# A nanobody against a bacterial PilT domain protein

## The starting interface

The starting design is a 123-residue nanobody that sits against a largely helical face of a bacterial PilT protein domain protein. All structures and outcomes here are predictions from a structural model, unverified by experiment.

Target: MIILDTNVLSELMKSKKSKAVFNWTNQQPLMSLFTTTITQAEILYGITILSEGKRRDELTQAAQLMFSKDFAGRIFPFDQNAAVAFANIASQRRKNGTPISQADAQIAAICYTQEATIASNTSCF

Starting nanobody: QVQLVESGGGLVQAGGSLRLSCTASGRTSSLKQMAWFRQAPGKERDRVSAIRLSDGATWYHDSVKGRFTISRDNAKNTVYLQMNSLKPEDTAVYYCAATEFILFLLESNYDYWGQGTQVTVSS

Predicted starting complex, target first:
């Protein structure tokens, strides 16, 4: 079970794609690939604030395909268990002097509660 | 490499039906998805439908949903586009395309393309 974060999914939506991210993703069993409602929200927000036009329409279609077809049934919500895990993760990071964004801590919390691996940016490959 | 050959285009009256075929040859074991695109005169090329070859998952553009059906025959390395209730607006050159990538993505990610087949729907 591998959770793809916002950086990975955003890279897969670029016209000029990273071969490393595409190749790594393509090597994984499809049923092992998951994402989160946190990533869904970040991607949809990023598209919604674009000016109307061809590019926004293309990204809207791509996001619809991604979340309704590719990840159908494999999008984890930020639930009550994840909320408890979030509090522990975010507070520990702050105490250690290595704070992370709320979105990143929420994704990490979901991954923890699901016993999943996070795939993030090119450093995962 | 991979070669894609379309067939089944032609002239049909509005309300009629047509079935397109696309056969893949060459290193077809690496293909993960196939799709149909269309380009009407003076228009940009648009994806009409797609199918993931491993699990049969399908996608349809809203303009054809309920009228067109994509399907696959694994033994023949062939995908079909059944087009029902055809309208003059469906007049276009239809292209078969394929990719080695498992996720449905942008139209720019299709690596292999057929030569196209003309579909003309008269009123």
């Amino acid at each position: 079970m591998i959770i793809l974060d916002t950086n990975v999914l955003s890279e897969l939506m670029k016209s000029k794609k990273s071969k490393a991210v595409f190749n790594w993703t393509n090597q994984q069993p499809l049923m092992s690939l998951f994402t989160t409602t946190i990533t869904q929200a970040e991607i949809l927000y990023g598209i919604t604030i674009l000016s109307e036009g061809k590019r926004r329409d293309e990204l809207t279609q791509a996001a619809q395909l991604m979340f309704s077809k590719d990840f159908a049934g494999r999008i984890f919500p930020f639930d009550q268990n994840a909320a408890v895990a979030f509090a522990n993760i975010a507070s520990q990071r702050r105490k250690n002097g290595t704070p992370i964004s709320q979105a990143d801590a929420q994704i990490a919390a979901i991954c923890y509660t699901q016993e999943a691996t996070i795939a993030s940016n090119t450093s995962c490959f | 490499q991979v070669q894609l050959v379309e067939s089944g285009g032609g002239l049909v009256q509005a309300g009629g039906s047509l079935r397109l075929s696309c056969t893949a040859s060459g290193r077809t074991s690496s293909l993960k998805q196939m799709a149909w695109f269309r380009q009407a005169p003076g228009k940009e090329r648009d994806r009409v439908s797609a199918i993931r070859l491993s699990d049969g998952a399908t996608w349809y553009h809203d303009s054809v949903k309920g009228r067109f059906t994509i399907s696959r025959d694994n033994a023949k390395n062939t995908v079909y586009l059944q087009m029902n209730s055809l309208k003059p607006e469906d007049t276009a050159v239809y292209y078969c395309a394929a990719t080695e990538f498992i996720l449905f993505l942008l139209e720019s990610n299709y690596d292999y393309w057929g030569q196209g087949t003309q579909v003309t729907v008269s009123s």

Residues are numbered sequentially along each chain, not by an antibody scheme.

The CDR3 loop supplies most contacts. Its Phe101, Leu103, Phe104, Leu105 and Leu106 lie against the target, while its backbone forms hydrogen bonds with target Asn26 and Asp70. In CDR2, Arg52 forms a salt bridge with target Asp70, and Trp59 rests on target Gln61 and Leu65. Framework residues Glu44 and Arg47 reach target Lys54 and Gln61, respectively.

Each mutant carries one replacement in the nanobody and is compared with the template, meaning the best design so far.

## CDR3 and the edge of CDR1

True or false: the leucine 103 to valine mutant binds less tightly than the template. True, according to the prediction. Leucine lies against target Thr25 and Asp70, whereas valine keeps only Asp70, and binder Leu105 also loses target Leu12. Valine is still hydrophobic, but probably too short to fill this space.

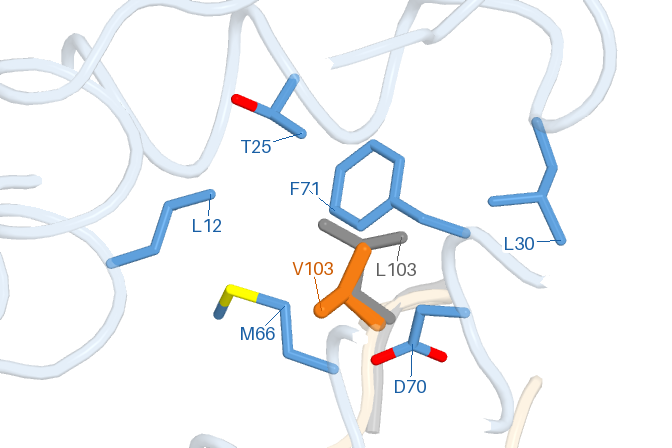
Leucine 103 to valine, with the old side chain gray, the new one orange, and target residues including Leu12, Thr25 and Asp70 blue. Here and below, any dashes link polar atoms that lie close in one sampled model; the text counts only contacts that most of the models share.

How does phenylalanine 101 to valine affect the favourability of binding? It is predicted to go down. The aromatic ring spans target Leu12, Phe22, Thr25 and Asn26, while valine reaches only Phe22. This patch seems to need a broad nonpolar surface.

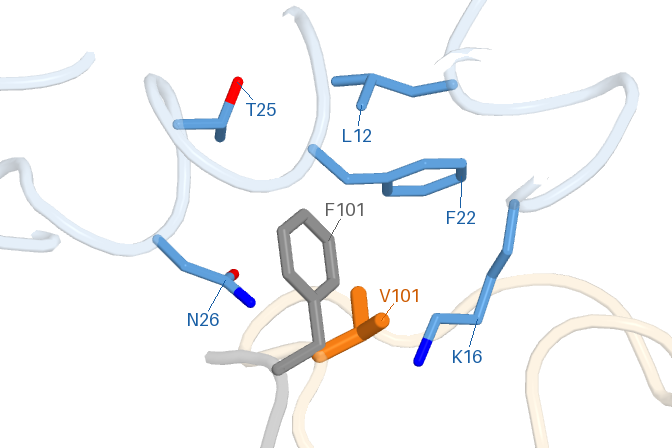
Phenylalanine 101 to valine, with target Leu12, Phe22, Thr25 and Asn26.

Does lysine 32 to arginine make the nanobody a weaker binder? No, predicted binding is about the same, so the template stays. Both positively charged side chains only graze target Asn26 from CDR1. Binder Leu106 picks up a contact with target Ala62, without evident benefit.

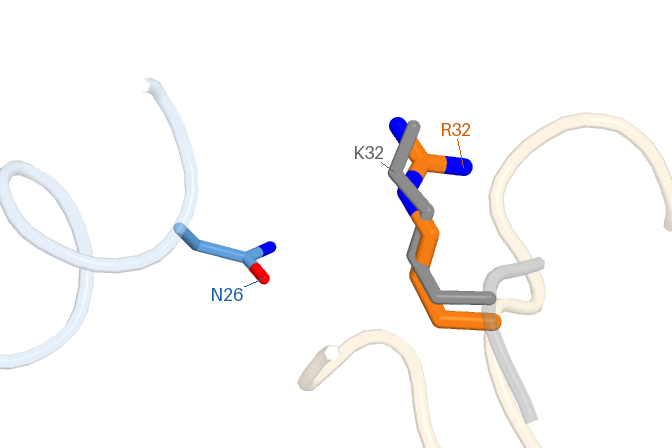
Lysine 32 to arginine, beside target Asn26.

Following leucine 105 to isoleucine, how does the mutant compare with the template? It is predicted to bind better, and becomes the new template. The side chain exchanges target Leu12 for Phe22. Binder Asn109 trades its hydrogen bond to target Lys17 for one to the backbone of target Lys14, and now lies against Lys17, which gains a salt bridge with binder Asp111. Isoleucine branches closer to the backbone than leucine, and may settle the loop into this arrangement.

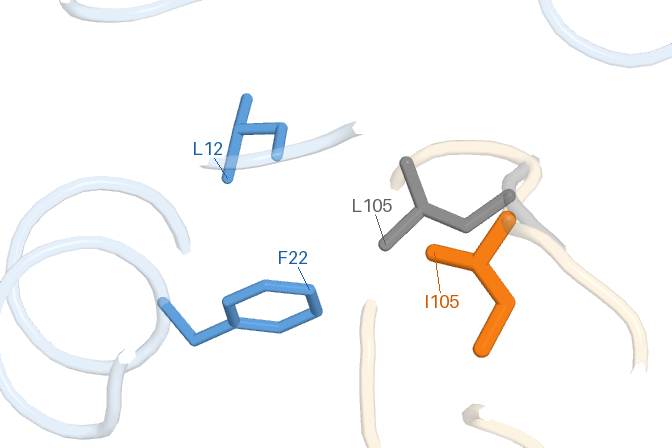
Leucine 105 to isoleucine, with target Leu12 and Phe22.

## CDR3 from position 104 to 111

Might phenylalanine 104 to leucine weaken binding? Yes, the model predicts a weaker binder. Phenylalanine covers target Leu65, Lys69 and Asp70. Leucine keeps the backbone hydrogen bond to Asp70 but rests only on Leu65. The nanobody shifts, losing contacts with target Lys54 and Gln61, and new contacts from binder Ile105 do not compensate. The flat ring probably helps seat the loop.

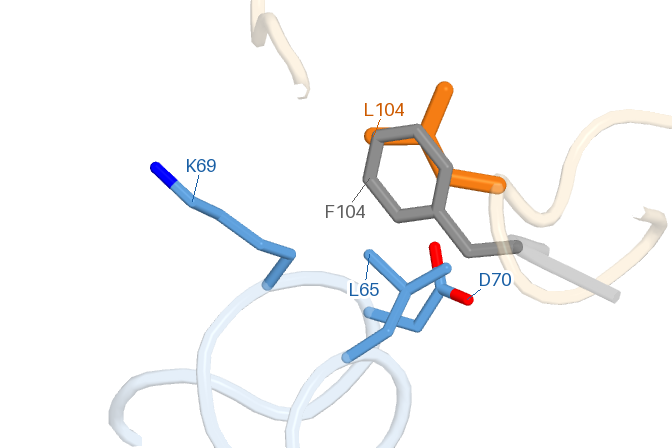
Phenylalanine 104 to leucine, with target Leu65, Lys69 and Asp70.

True or false: the aspartate 111 to glutamate mutant binds less tightly than the template. False; predicted binding is roughly equal, and aspartate stays. Both acids form a salt bridge with target Lys17, whose flexible side chain can presumably accommodate the extra length.

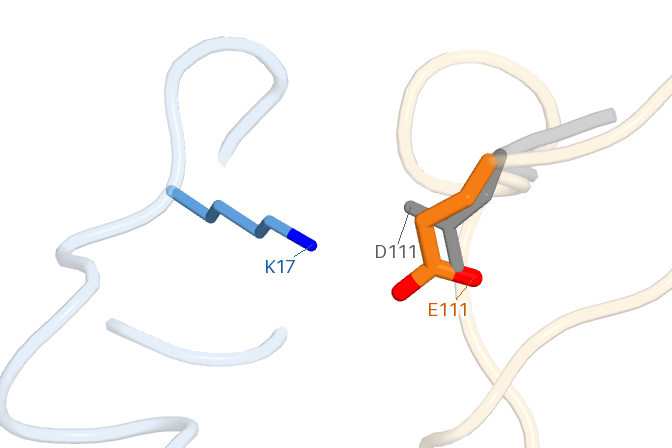
Aspartate 111 to glutamate, beside target Lys17.

What does leucine 106 to glutamine do to the favourability of binding? In the model, it falls. In the template, leucine nestles among target Met13, Lys14, Glu58 and Leu59. Glutamine finds no lasting partner, and binder Arg47 and Trp59 both lose target Gln61. A polar amide seems ill suited to a site that offers hydrophobic residues and the carbon stems of charged ones.

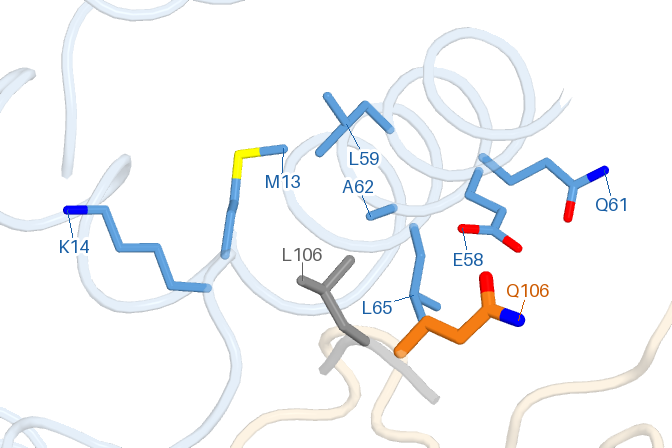
Leucine 106 to glutamine, with target residues including Met13, Lys14, Glu58 and Leu59.

Does asparagine 109 to leucine make this a weaker binder? Yes, it is predicted to be far weaker. Leucine lies against target Lys17 and Phe22, but cannot make asparagine's hydrogen bond to the backbone of target Lys14. More distant contacts with target Lys54, Gln61 and Lys69 also go, although binder Ile105 gains others. The polar link may position the loop in a way that extra hydrophobic contact cannot.

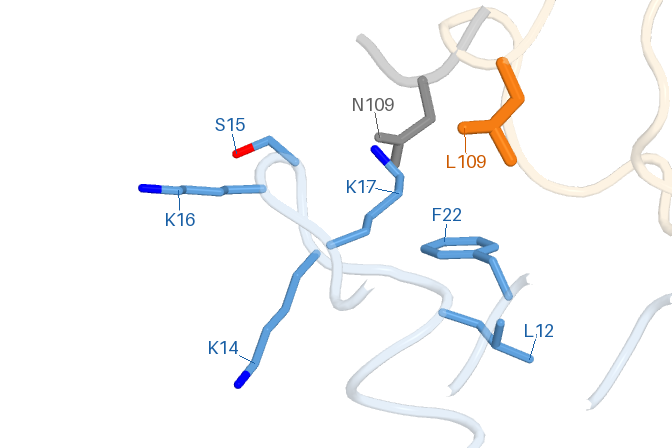
Asparagine 109 to leucine, with target residues including Lys14, Lys17 and Phe22.

After aspartate 111 to asparagine, how does binding compare with the template's? It is predicted to be much worse. Asparagine is nearly the same shape but uncharged, and the salt bridge with target Lys17 disappears. Binder Asn109 regains its hydrogen bond to that lysine, and Ile105 moves from target Phe22 back to Leu12. Since glutamate is tolerated, negative charge appears to matter more here than length.

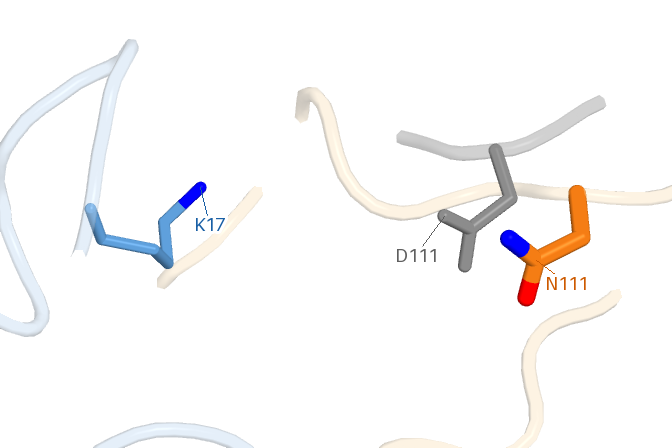
Aspartate 111 to asparagine, beside target Lys17.

Would leucine 106 to threonine leave the nanobody a weaker binder? Yes, weaker binding is expected. Threonine gives up leucine's contacts and merely brushes target Leu12 and Lys17. The nanobody shifts and again loses contacts with target Gln61, while binder Ile105 gains target Met13 and Met66. Threonine is probably too short and polar to stand in for leucine.

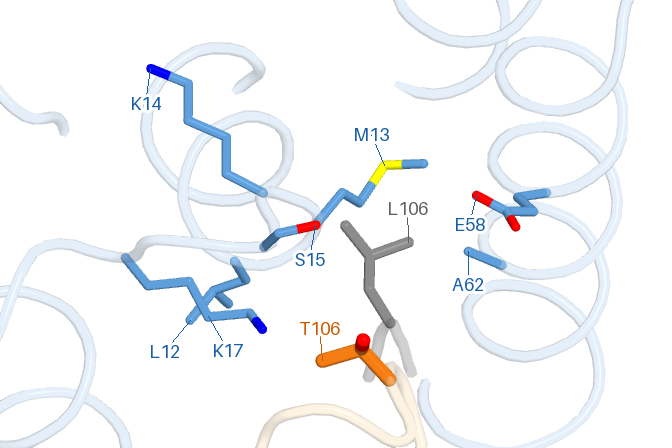
Leucine 106 to threonine, with target residues including Leu12, Met13, Lys14, Lys17 and Glu58.

## The CDR3 hydrophobic stretch and CDR2

True or false: the phenylalanine 101 to asparagine mutant binds less tightly than the template. True, and the predicted loss is large. Asparagine touches target Phe22 and makes a hydrogen bond to target Asn26, but loses the ring's contacts with target Leu12 and Thr25. The new bond apparently cannot repay the loss of buried nonpolar surface.

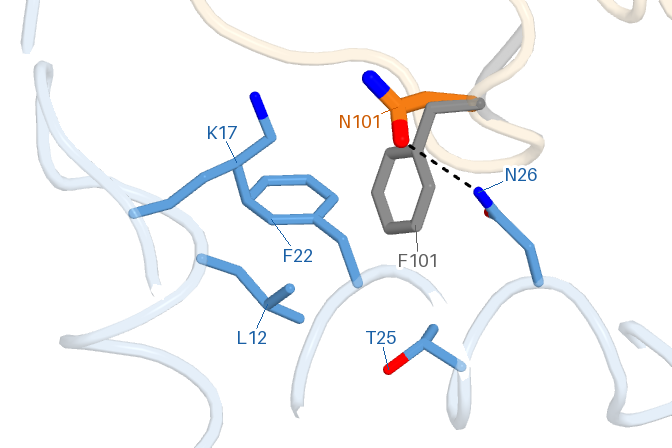
Phenylalanine 101 to asparagine, with target Leu12, Phe22, Thr25 and Asn26.

How is the favourability of binding affected by leucine 106 to alanine? The prediction is that it drops. The small methyl group leaves leucine's site and only skims target Phe22, and binder Arg47 and Trp59 once more lose target Gln61. Taken with glutamine and threonine, this suggests that the position needs both bulk and hydrophobicity.

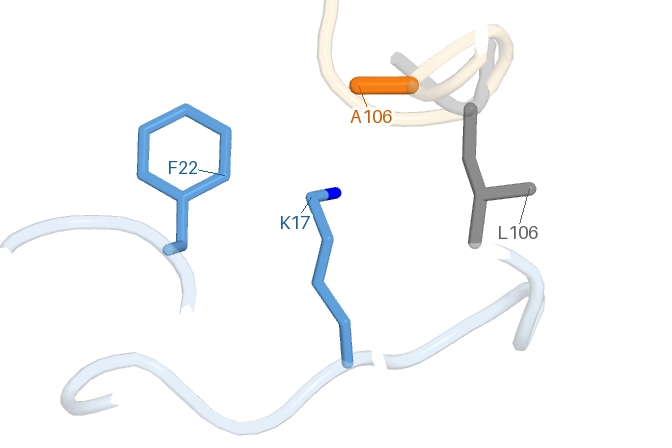
Leucine 106 to alanine, with the old binder laid onto the new pose and target Lys17 and Phe22 drawn.

Does threonine 58 to glycine weaken binding? No, computed binding is essentially unchanged, and the template stands. This CDR2 threonine forms a backbone hydrogen bond with target Lys69, whereas glycine makes only glancing contact. Neither that bond nor the threonine side chain seems to contribute much.

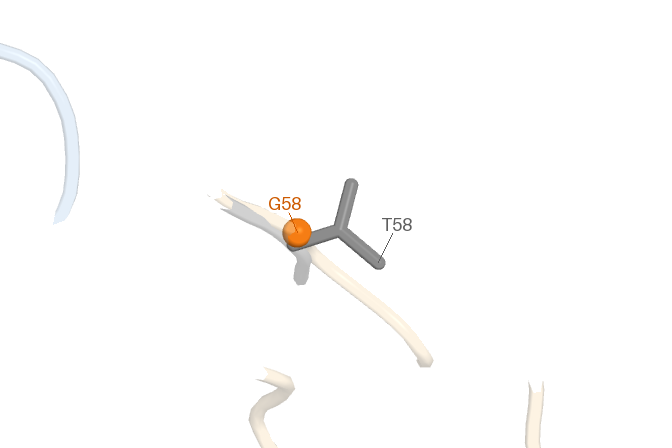
Threonine 58 to glycine, with no target residue near enough to be drawn.

With phenylalanine 104 to tyrosine, how does the mutant compare with the template? It is predicted to bind worse. Tyrosine keeps the contacts with target Leu65, Lys69 and Asp70, including the backbone hydrogen bond. Elsewhere, hydrogen bonds are lost between binder Thr58 and target Lys69, and between binder Asn109 and target Lys14. The added hydroxyl may disturb the fit, so an aromatic ring alone is apparently not enough.

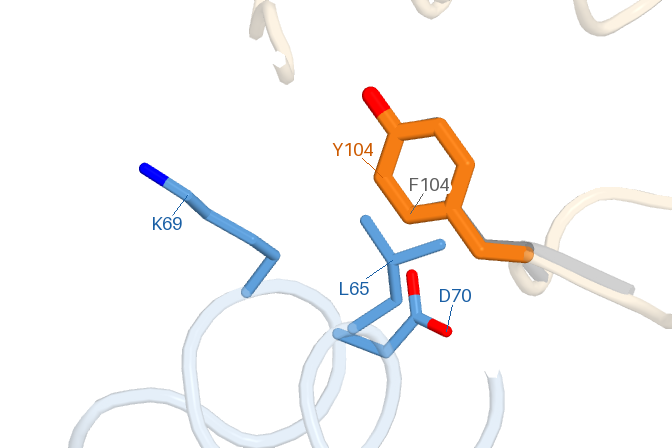
Phenylalanine 104 to tyrosine, with target Leu65, Lys69 and Asp70.

Might threonine 58 to histidine make a weaker binder? Not weaker but stronger, the model predicts, and this mutant becomes the template. Histidine keeps the same backbone hydrogen bond to target Lys69, and its ring adds no new partner. The contacts do not explain the gain.

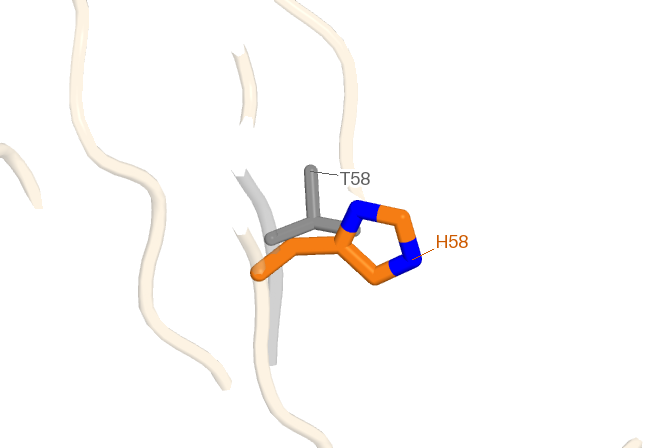
Threonine 58 to histidine, with no target residue close enough to show.

True or false: the leucine 103 to asparagine mutant binds less tightly than the template. True; predicted binding is far weaker. Both side chains rest against target Asp70, but binder Phe101 loses target Thr25 and binder Asn109 no longer lies against target Lys17. Together with the valine result, this suggests that leucine's length and nonpolar character help support the surrounding loop.

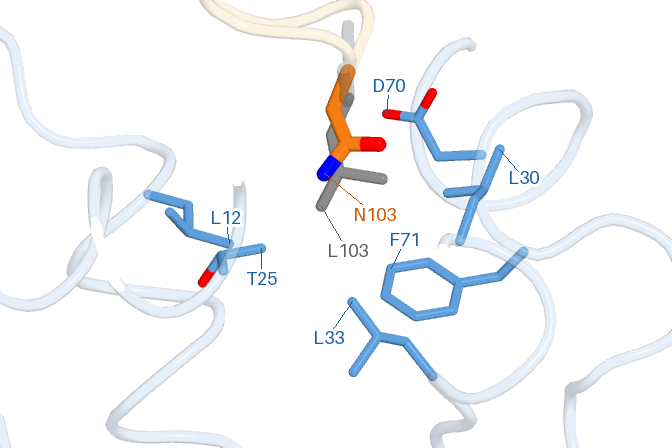
Leucine 103 to asparagine, with target residues including Thr25, Leu30, Asp70 and Phe71.

What happens to the favourability of binding with phenylalanine 101 to serine? It is predicted to fall sharply. Of the ring's partners, serine keeps only target Phe22, and backbone hydrogen bonds with target Asn26, Lys54 and Lys69 are lost elsewhere. All three smaller residues fare worse here, the polar ones especially, which points to the ring as a hydrophobic anchor.

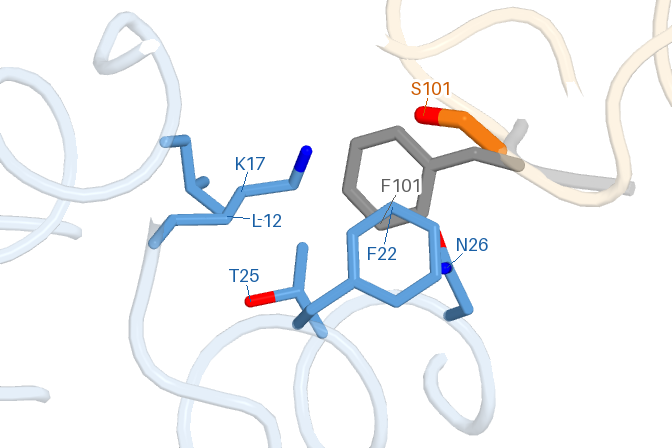
Phenylalanine 101 to serine, with target Leu12, Phe22, Thr25 and Asn26.

Does arginine 52 to serine make the nanobody a weaker binder? Yes, it is predicted to be weaker. Arginine lies along target Leu30 and forms a salt bridge with target Asp70, while the short, neutral serine holds on to nothing. New polar contacts from binder Glu107 and Ser108 do not make up the difference. Both reach and positive charge probably matter.

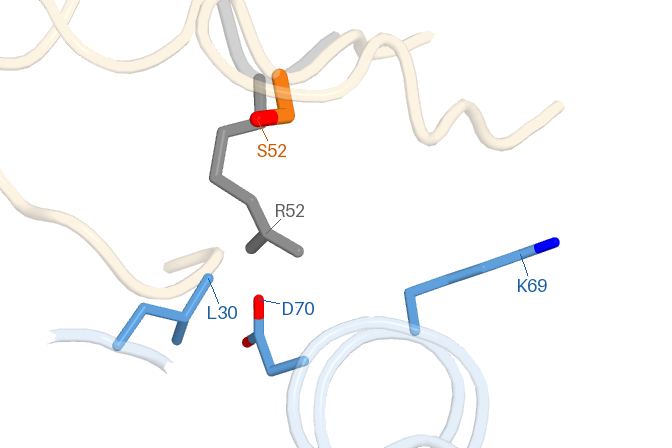
Arginine 52 to serine, with target Leu30, Lys69 and Asp70.

## The whole interface

The best design carries two replacements, leucine 105 to isoleucine and threonine 58 to histidine. It is predicted to bind better than the starting design, and its modelled interface is moderately confident.

Final nanobody: QVQLVESGGGLVQAGGSLRLSCTASGRTSSLKQMAWFRQAPGKERDRVSAIRLSDGAHWYHDSVKGRFTISRDNAKNTVYLQMNSLKPEDTAVYYCAATEFILFILESNYDYWGQGTQVTVSS

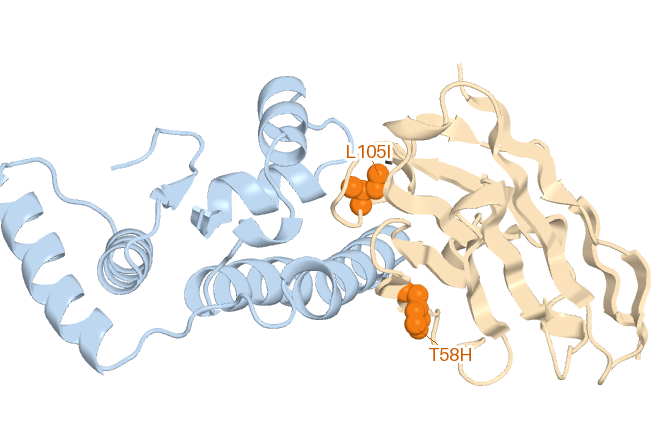
The final complex, with the target pale blue, the binder pale orange, and the changed side chains, His58 and Ile105, as orange spheres.

## What this target wants from a binder

The predictions favor a well-fitted hydrophobic CDR3. Binder Phe101 covers target Leu12, Phe22, Thr25 and Asn26, and Phe104 covers target Leu65, Lys69 and Asp70. Binder Leu106 fills the site formed by target Met13, Lys14, Glu58 and Leu59, while Leu103 sits against target Asp70.

Around this core, they favor specific polar partners: binder Arg52 for target Asp70, binder Asn109 for the backbone of target Lys14, and an acid at binder position 111 near target Lys17. That last salt bridge is not a steady contact in the final model, so its role is less certain.

Isoleucine at binder position 105 and histidine at 58 are preferred, possibly for indirect reasons, since neither side chain holds a steady target contact in the final model. Binder position 32 accepts lysine or arginine.

The predictions argue against smaller or more polar side chains at binder positions 101, 103, 104 and 106, even a single added hydroxyl at 104. They also disfavor trading the hydrogen bond at 109 for hydrophobic bulk, or removing the charge at 52 or 111.